# Editing a nanobody against a DUF357 protein

The nanobody covered a helical surface of a DUF357 domain-containing protein from a Micrarchaeota archaeon, where aromatic and small nonpolar side chains lay among charged ones. All structures here were computed, and every effect on binding is a prediction, not a measurement.

Target: MQKSRAEKSLKKLYSRIDDSKSLGHHSRYPDVFNLAMQYAGDAAYYFKKEDYFSSFGCSDYAYGLLDALLILEGKKGDFPE

Starting nanobody: QVQLQESGGGLVQAGDSLRLSCAASGRTFSISEMGWFRQAPGKEREFVAGIDWFGIITHYADFVKGRFTISRDNVKNTVYLQMNSLKPEDTAVYYCAAAREFSFELTAETVDYWGQGTQVTVSS

This is the structural model for those sequences.
């Protein structure tokens, strides 16, 4: 169950990273984008270590950071989960 | 658009090692997963190995188990396949593959970009 939740969270995160890249968020909001990328790397690291609880936590935090950028620009509904 | 260029193929003997490289160019920032597929004459293209954008999460086909290692150099935008203990059954054209989405289960249907292929021939 924990592995499955972590896998789903990582898939969603990578999809949201692609959304943010396509909108240029890495250039317009570098501090937030880079922080999200740090947590995404941590999520992948913990997933490889089979620490699915930590992986899930890092992944959800990174996702939320990027989701906030979509909300700020009024684009939340333009990108499917 | 992304371009993939494989290198490192060749003719080797059973038991030898070979290292394949795949250099990505173009809009590589959009790539979330890269990997290798192979195709022997008369057979369907089959998954060999995959790796995520960070170079951390790796996946291998069952037939590879323990013999091949995928890795990524993020500075060079290059993915490697280290192939050890090669068998004649590994003879195939090896294709570099890239996908914009990460799926844990890289398949021919999820691949967005293909390389032209590099021949690996393992003689008995």
């Amino acid at each position: 169950m924990q592995k499955s939740r972590a896998e789903k969270s990582l898939k969603k995160l990578y999809s949201r990273i692609d959304d943010s890249k396509s909108l240029g968020h890495h250039s317009r909001y570098p501090d937030v984008f880079n922080l999200a990328m740090q947590y995404a790397g941590d999520a992948a690291y913990y997933f490889k270590k089979e620490d699915y609880f930590s992986s899930f936590g890092c992944s959800d935090y990174a996702y939320g950071l990027l989701d906030a950028l979509l909300i700020l620009e009024g684009k939340k509904g333009d990108f499917p989960e | 658009q992304v371009q993939l260029q494989e290198s490192g193929g060749g003719l080797v003997q059973a038991g030898d090692s070979l290292r394949l490289s795949c250099a990505a160019s173009g809009r590589t920032f959009s790539i979330s997963e890269m990997g290798w597929f192979r195709q022997a004459p008369g057979k369907e293209r089959e998954f060999v190995a995959g790796i995520d954008w960070f170079g951390i999460i790796t996946h291998y086909a069952d037939f590879v188990k323990g013999r091949f290692t995928i890795s990524r150099d993020n500075v060079k935008n290059t993915v490697y396949l280290q192939m050890n203990s090669l068998k004649p059954e590994d003879t195939a054209v090896y294709y570099c593959a890239a996908a914009r989405e990460f799926s844990f289960e890289l398949t021919a249907e999820t691949v967005d970009y293909w390389g032209q292929g590099t021949q690996v021939t393992v003689s008995s």

Residues are numbered sequentially along each chain, without an antibody numbering scheme. Every edit was made in the nanobody, and each design was compared with the baseline, the best design up to that point.

## S30E + F104Y

S30 in CDR1 grazed target D18, while F104 in CDR3 packed against target E7, L10, K11 and F47. With both edited, predicted affinity fell sharply, and no reliable pose emerged. Glutamate may have repelled D18, or tyrosine's hydroxyl may have fitted poorly beside L10 and F47.

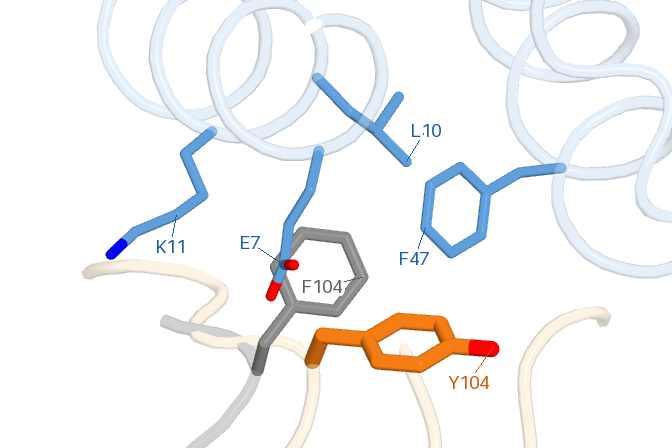
F104Y beside target E7, L10, K11 and F47, with the old side chain gray, the new one orange and target residues blue. The close-ups each come from a single predicted structure, whose polar contacts are dashed; only those that persist from model to model count as bonds in the text.

## D52Y + I57L

In CDR2, D52 hydrogen-bonded to target Y14 and packed against it, and I57 rested on target A44 and F47. The design scored far below the baseline and could not be placed confidently. A bulky ring could have disrupted the hydrogen bond, although leucine's different branching might also have mattered.

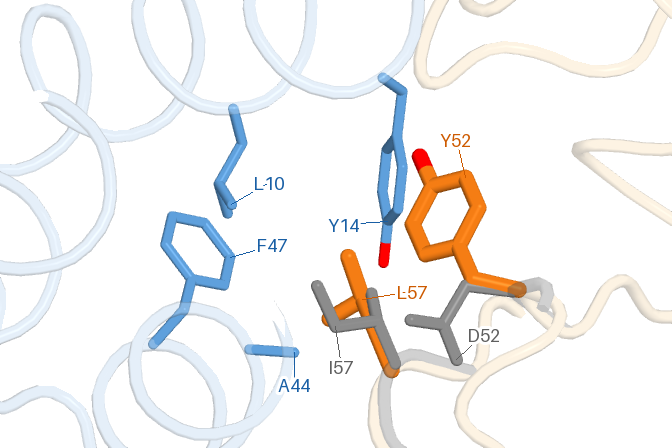
D52Y and I57L overlaid on the baseline pose, near target L10, Y14, A44 and F47.

## S32N + S103N

S32 in CDR1 only brushed target Y14, and S103 in CDR3 had no steady contact. Predicted affinity rose, and this pair of edits entered the baseline.

N32 packed on Y14 and hydrogen-bonded to target K21, while N103 lightly touched target K11. Nanobody F54 gained packing on target M37, though nanobody E101 came near the like charge of target D18. The longer reach of the amide at 32 offered a plausible explanation, but neither edit was tested alone.

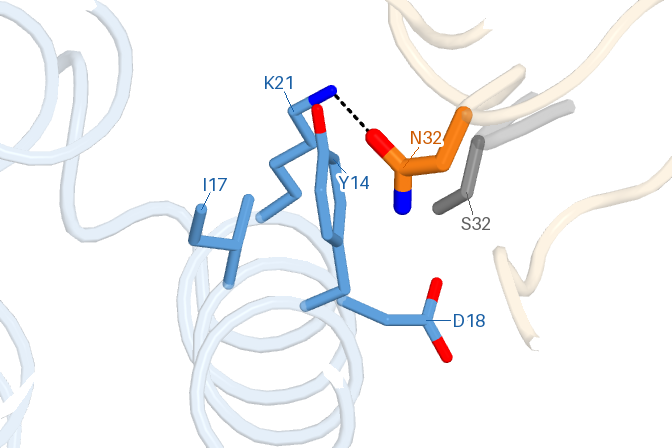
S32N among target Y14, I17, D18 and K21.

## F29D + F104W

F29 in CDR1 packed on target K21, H26 and F33, and its backbone hydrogen-bonded to K21. F104 lay against target E7, L10, K11 and F47. These edits were predicted to destabilize the complex severely, leaving no dependable pose. Aspartate removed a broad nonpolar surface and tryptophan added bulk, and either could have been responsible.

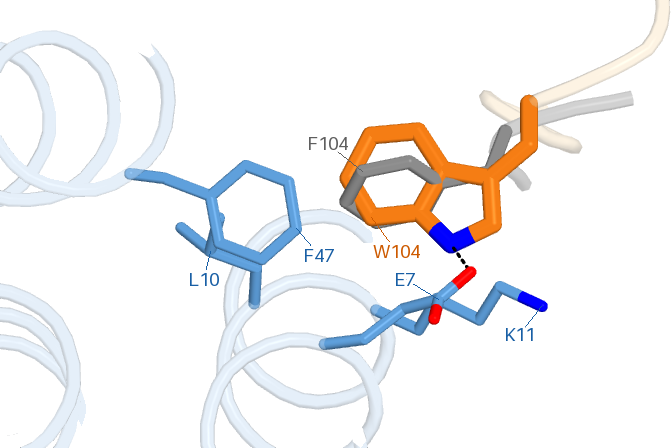
F104W beside target E7, L10, K11 and F47.

## D52S + F104W

Here the same edit at F104 accompanied one at D52, the hydrogen-bond partner of target Y14. The design was expected to be a much weaker binder, and its position remained uncertain. Serine may have been too short to reach Y14. Tryptophan had now fared badly twice, but always alongside another edit.

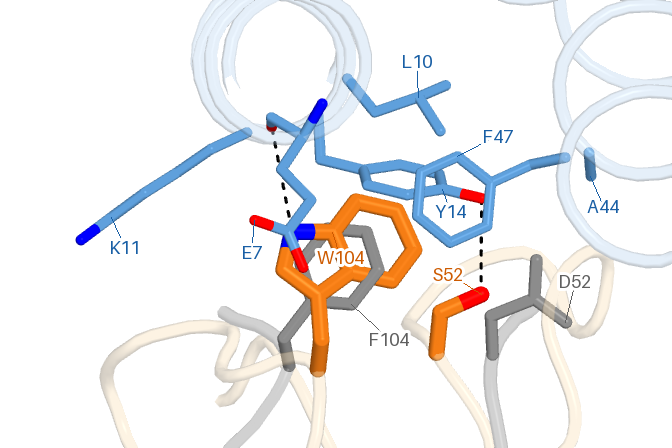
D52S and F104W with target E7, L10, K11, Y14, A44 and F47.

## D52T

This design changed only D52, exchanging the carboxylate beside target Y14 for a short, branched alcohol. Predicted affinity dropped steeply, with no convincing pose. Threonine can form hydrogen bonds, so the result suggested that this site also demanded a particular reach or charge.

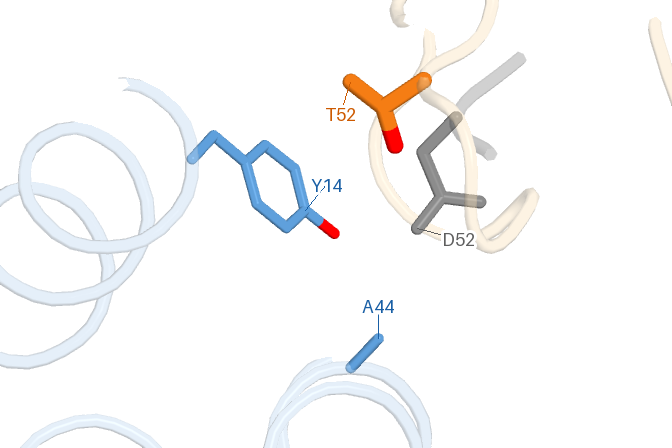
D52T near target Y14 and A44.

## D52N

Asparagine kept nearly the shape of D52 against target Y14 but removed its charge. The edit was predicted to impair binding greatly, and again no pose could be trusted. This pointed to the carboxylate itself, probably a better acceptor for the tyrosine hydroxyl than a neutral side chain.

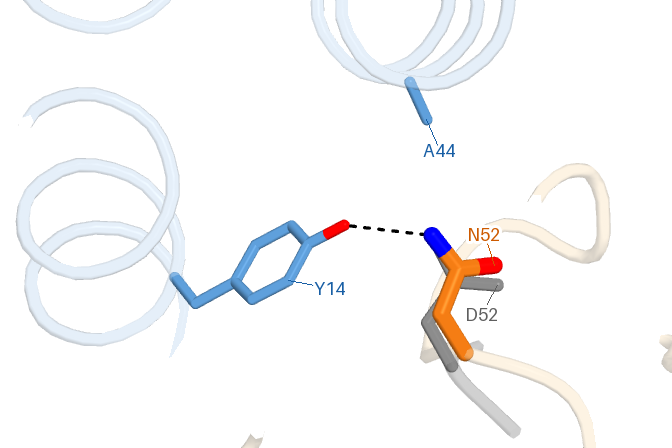
D52N near target Y14 and A44.

## D52P + F102L

D52 and the CDR3 residue F102 both packed on target Y14. The design replacing them scored far below the baseline, without a well-defined pose. Losing the carboxylate could have sufficed, so the separate effects of proline's rigid backbone and leucine's lack of a ring stayed unknown.

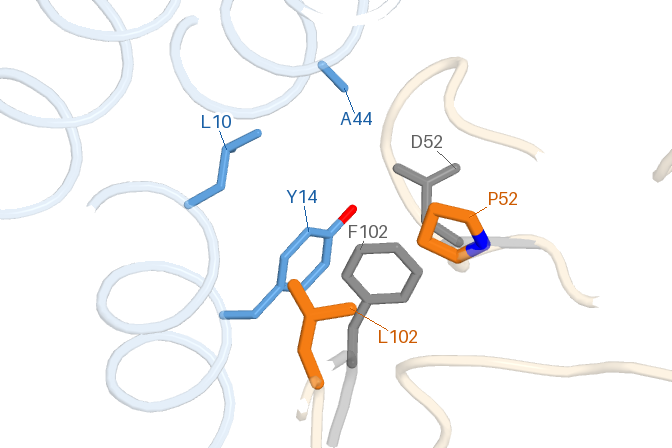
D52P and F102L superimposed on the baseline pose, with target L10, Y14 and A44.

## F29E + F102W

F29 lay across target K21, H26 and F33, and F102 leaned on target Y14. Predicted affinity fell.

E29 only skimmed target D18 and K21, losing the packing and backbone hydrogen bond. W102 touched target L10 as well as Y14, and nanobody N103 hydrogen-bonded to target K11. However, the nanobody's N32 bond to K21 and F54 packing on target M37 disappeared, as did E101's unfavorable approach to D18. The lost CDR1 contacts probably outweighed the gains.

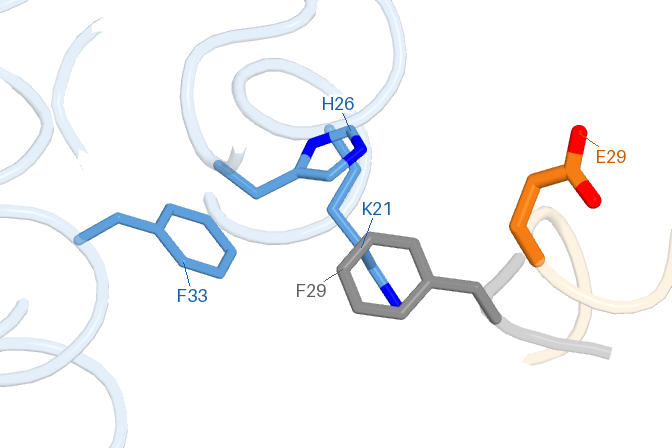
F29E with target K21, H26 and F33.

## N103Y + V111I

N103 made only slight contact with target K11, and V111 in CDR3 had no steady partner. The edits were predicted to improve binding, and both were carried forward.

Y103 packed on K11, plausibly because an aromatic ring suits the nonpolar stem of lysine. Nanobody W53 gained packing on target Y14, and nanobody E101 packed against target S15 and hydrogen-bonded to it. I111 made no steady contact, though an indirect contribution remained possible.

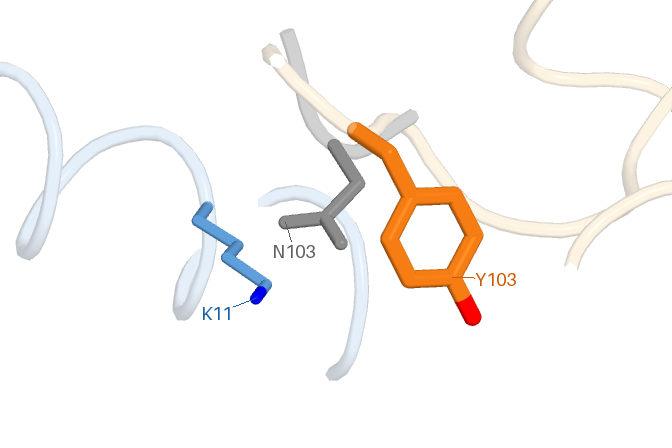
N103Y beside target K11.

## F29T + F104Y

F29 still covered target K21, H26 and F33, while F104 now packed on target E7, L10 and F47. A much weaker binder was expected from this combination, which had no confidently modeled placement. Threonine offered far less packing surface, and tyrosine brought a polar group to a partly nonpolar patch. Their effects could not be separated.

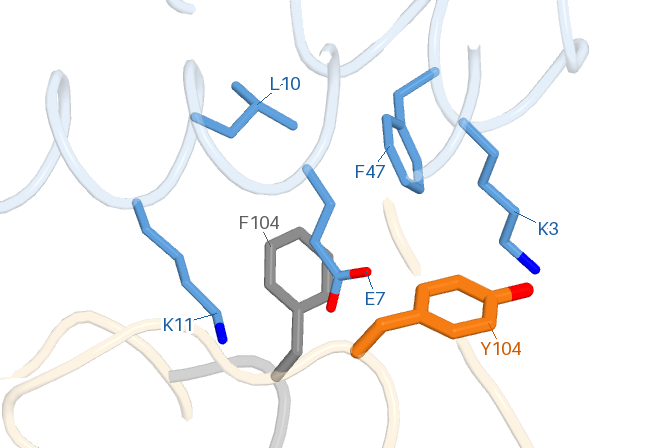
F104Y among target K3, E7, L10, K11 and F47.

## E105D

E105 in CDR3 had no steady target contact, and the edit shortened it while keeping its charge. The design scored above the baseline and replaced it. D105 also lacked a steady partner, so contacts did not explain the gain.

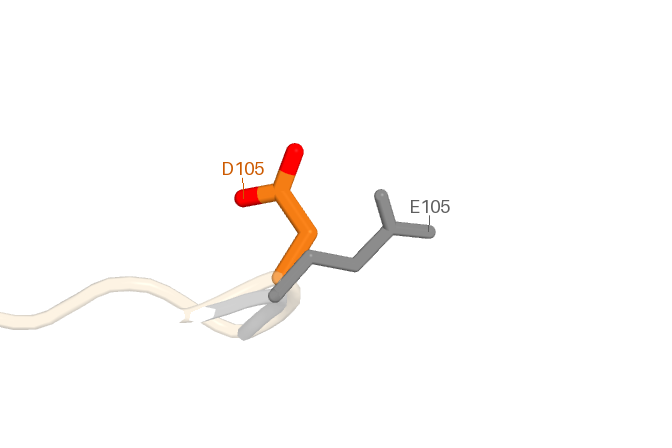
E105D, with no target residue close enough to draw.

## A108V

A108, another CDR3 residue without a steady target contact, became a larger, branched valine. The edit was predicted to destabilize the complex. V108 gained no lasting contact, leaving the cause unclear, though valine may have altered the loop's shape.

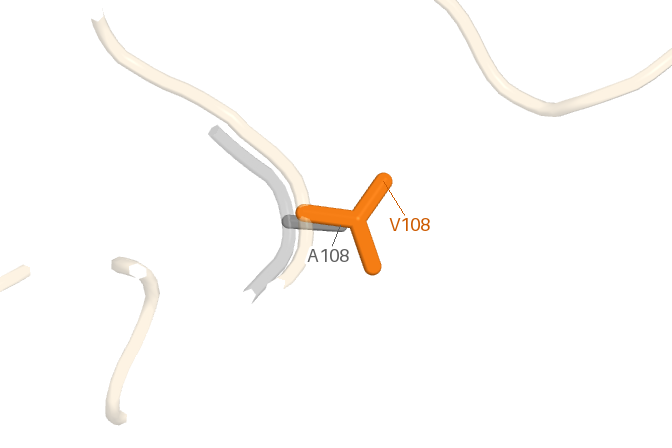
A108V, with no target residue within drawing range.

## I56L + A108V

I56 in CDR2 packed on target A44, Y45 and K48, whereas A108 lacked a steady partner. Predicted affinity was essentially unchanged, and neither edit was kept. L56 retained the same partners, suggesting that either aliphatic shape fitted. Since A108V alone had scored lower, leucine may have offset its cost.

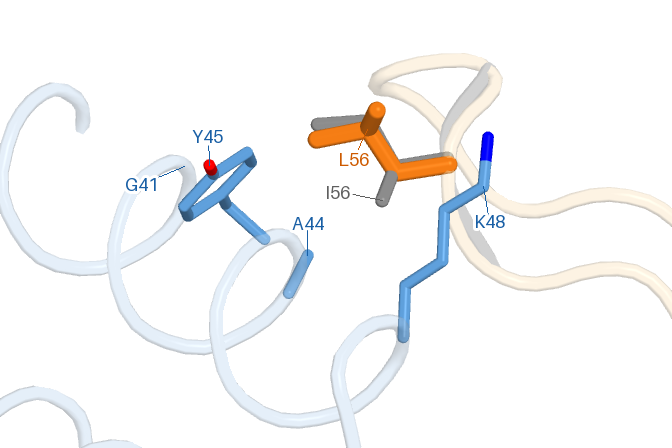
I56L beside target G41, A44, Y45 and K48.

## N32E

N32 packed on target Y14 and hydrogen-bonded to target K21. Substituting glutamate was predicted to impair binding severely.

E32 kept the Y14 packing and formed a salt bridge with K21, but placed its negative charge near target D18. The nanobody also lost W53 packing on Y14, R100 packing on D18 and the E101 hydrogen bond to target S15. Repulsion and disturbed neighboring contacts apparently cost more than the salt bridge returned.

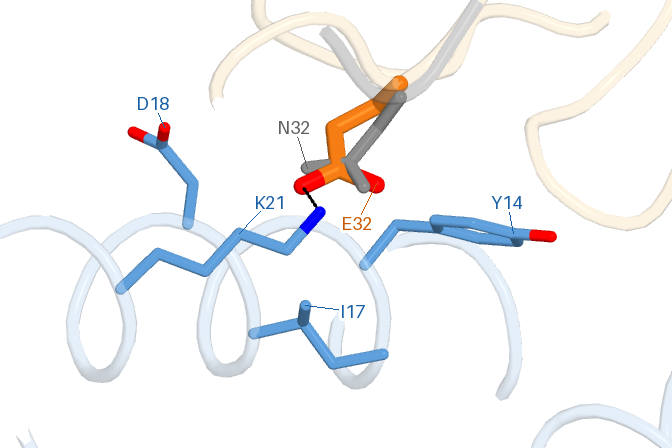
N32E among target Y14, I17, D18 and K21.

## S30R + I57T

S30 lightly touched target D18 and K21, and I57 packed on target A44 and F47. The design scored far below the baseline and yielded no credible pose. Arginine might have crowded the site or repelled K21, while threonine made a nonpolar contact smaller and more polar.

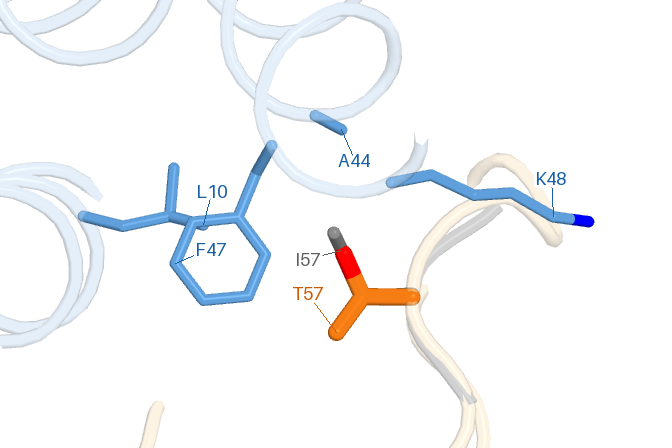
I57T laid onto the baseline pose, near target L10, A44, F47 and K48.

## S32N + S103Y + E105D + V111I

The best design overall carried these edits relative to the starting nanobody. It was expected to be a much stronger binder than the start, although its modeled interface was only moderately confident.

Final nanobody: QVQLQESGGGLVQAGDSLRLSCAASGRTFSINEMGWFRQAPGKEREFVAGIDWFGIITHYADFVKGRFTISRDNVKNTVYLQMNSLKPEDTAVYYCAAAREFYFDLTAETIDYWGQGTQVTVSS

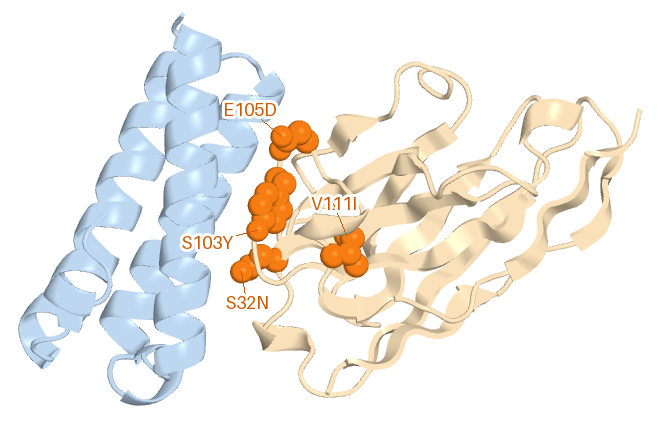
The final complex, with the target pale blue, the nanobody pale orange and side chains differing from the start as orange spheres.

## What the target wants from a binder

The predictions favored surrounding target Y14 with the nanobody's N32, D52, W53, F54 and F102. The clearest requirement was aspartate at 52, where even asparagine was predicted to impair binding greatly. At 32 they favored a neutral amide that could reach target K21, and argued against an acid so near target D18. In the final model, D18 formed a salt bridge with nanobody R100, while nanobody E101 hydrogen-bonded to target S15 despite also lying near D18.

Around this center, the favored nanobody side chains were aromatic or aliphatic: F29 against target K21, H26 and F33; Y103 against target K11; F104 against target E7, L10 and F47; and I56 and I57 around target A44. Designs with polar residues at 29, larger rings at 104, charges at 30 or replacements at 57 all scored lower, although each carried a second edit. Away from direct contact, the predictions favored aspartate at 105 and alanine over valine at 108, for reasons the interface did not reveal.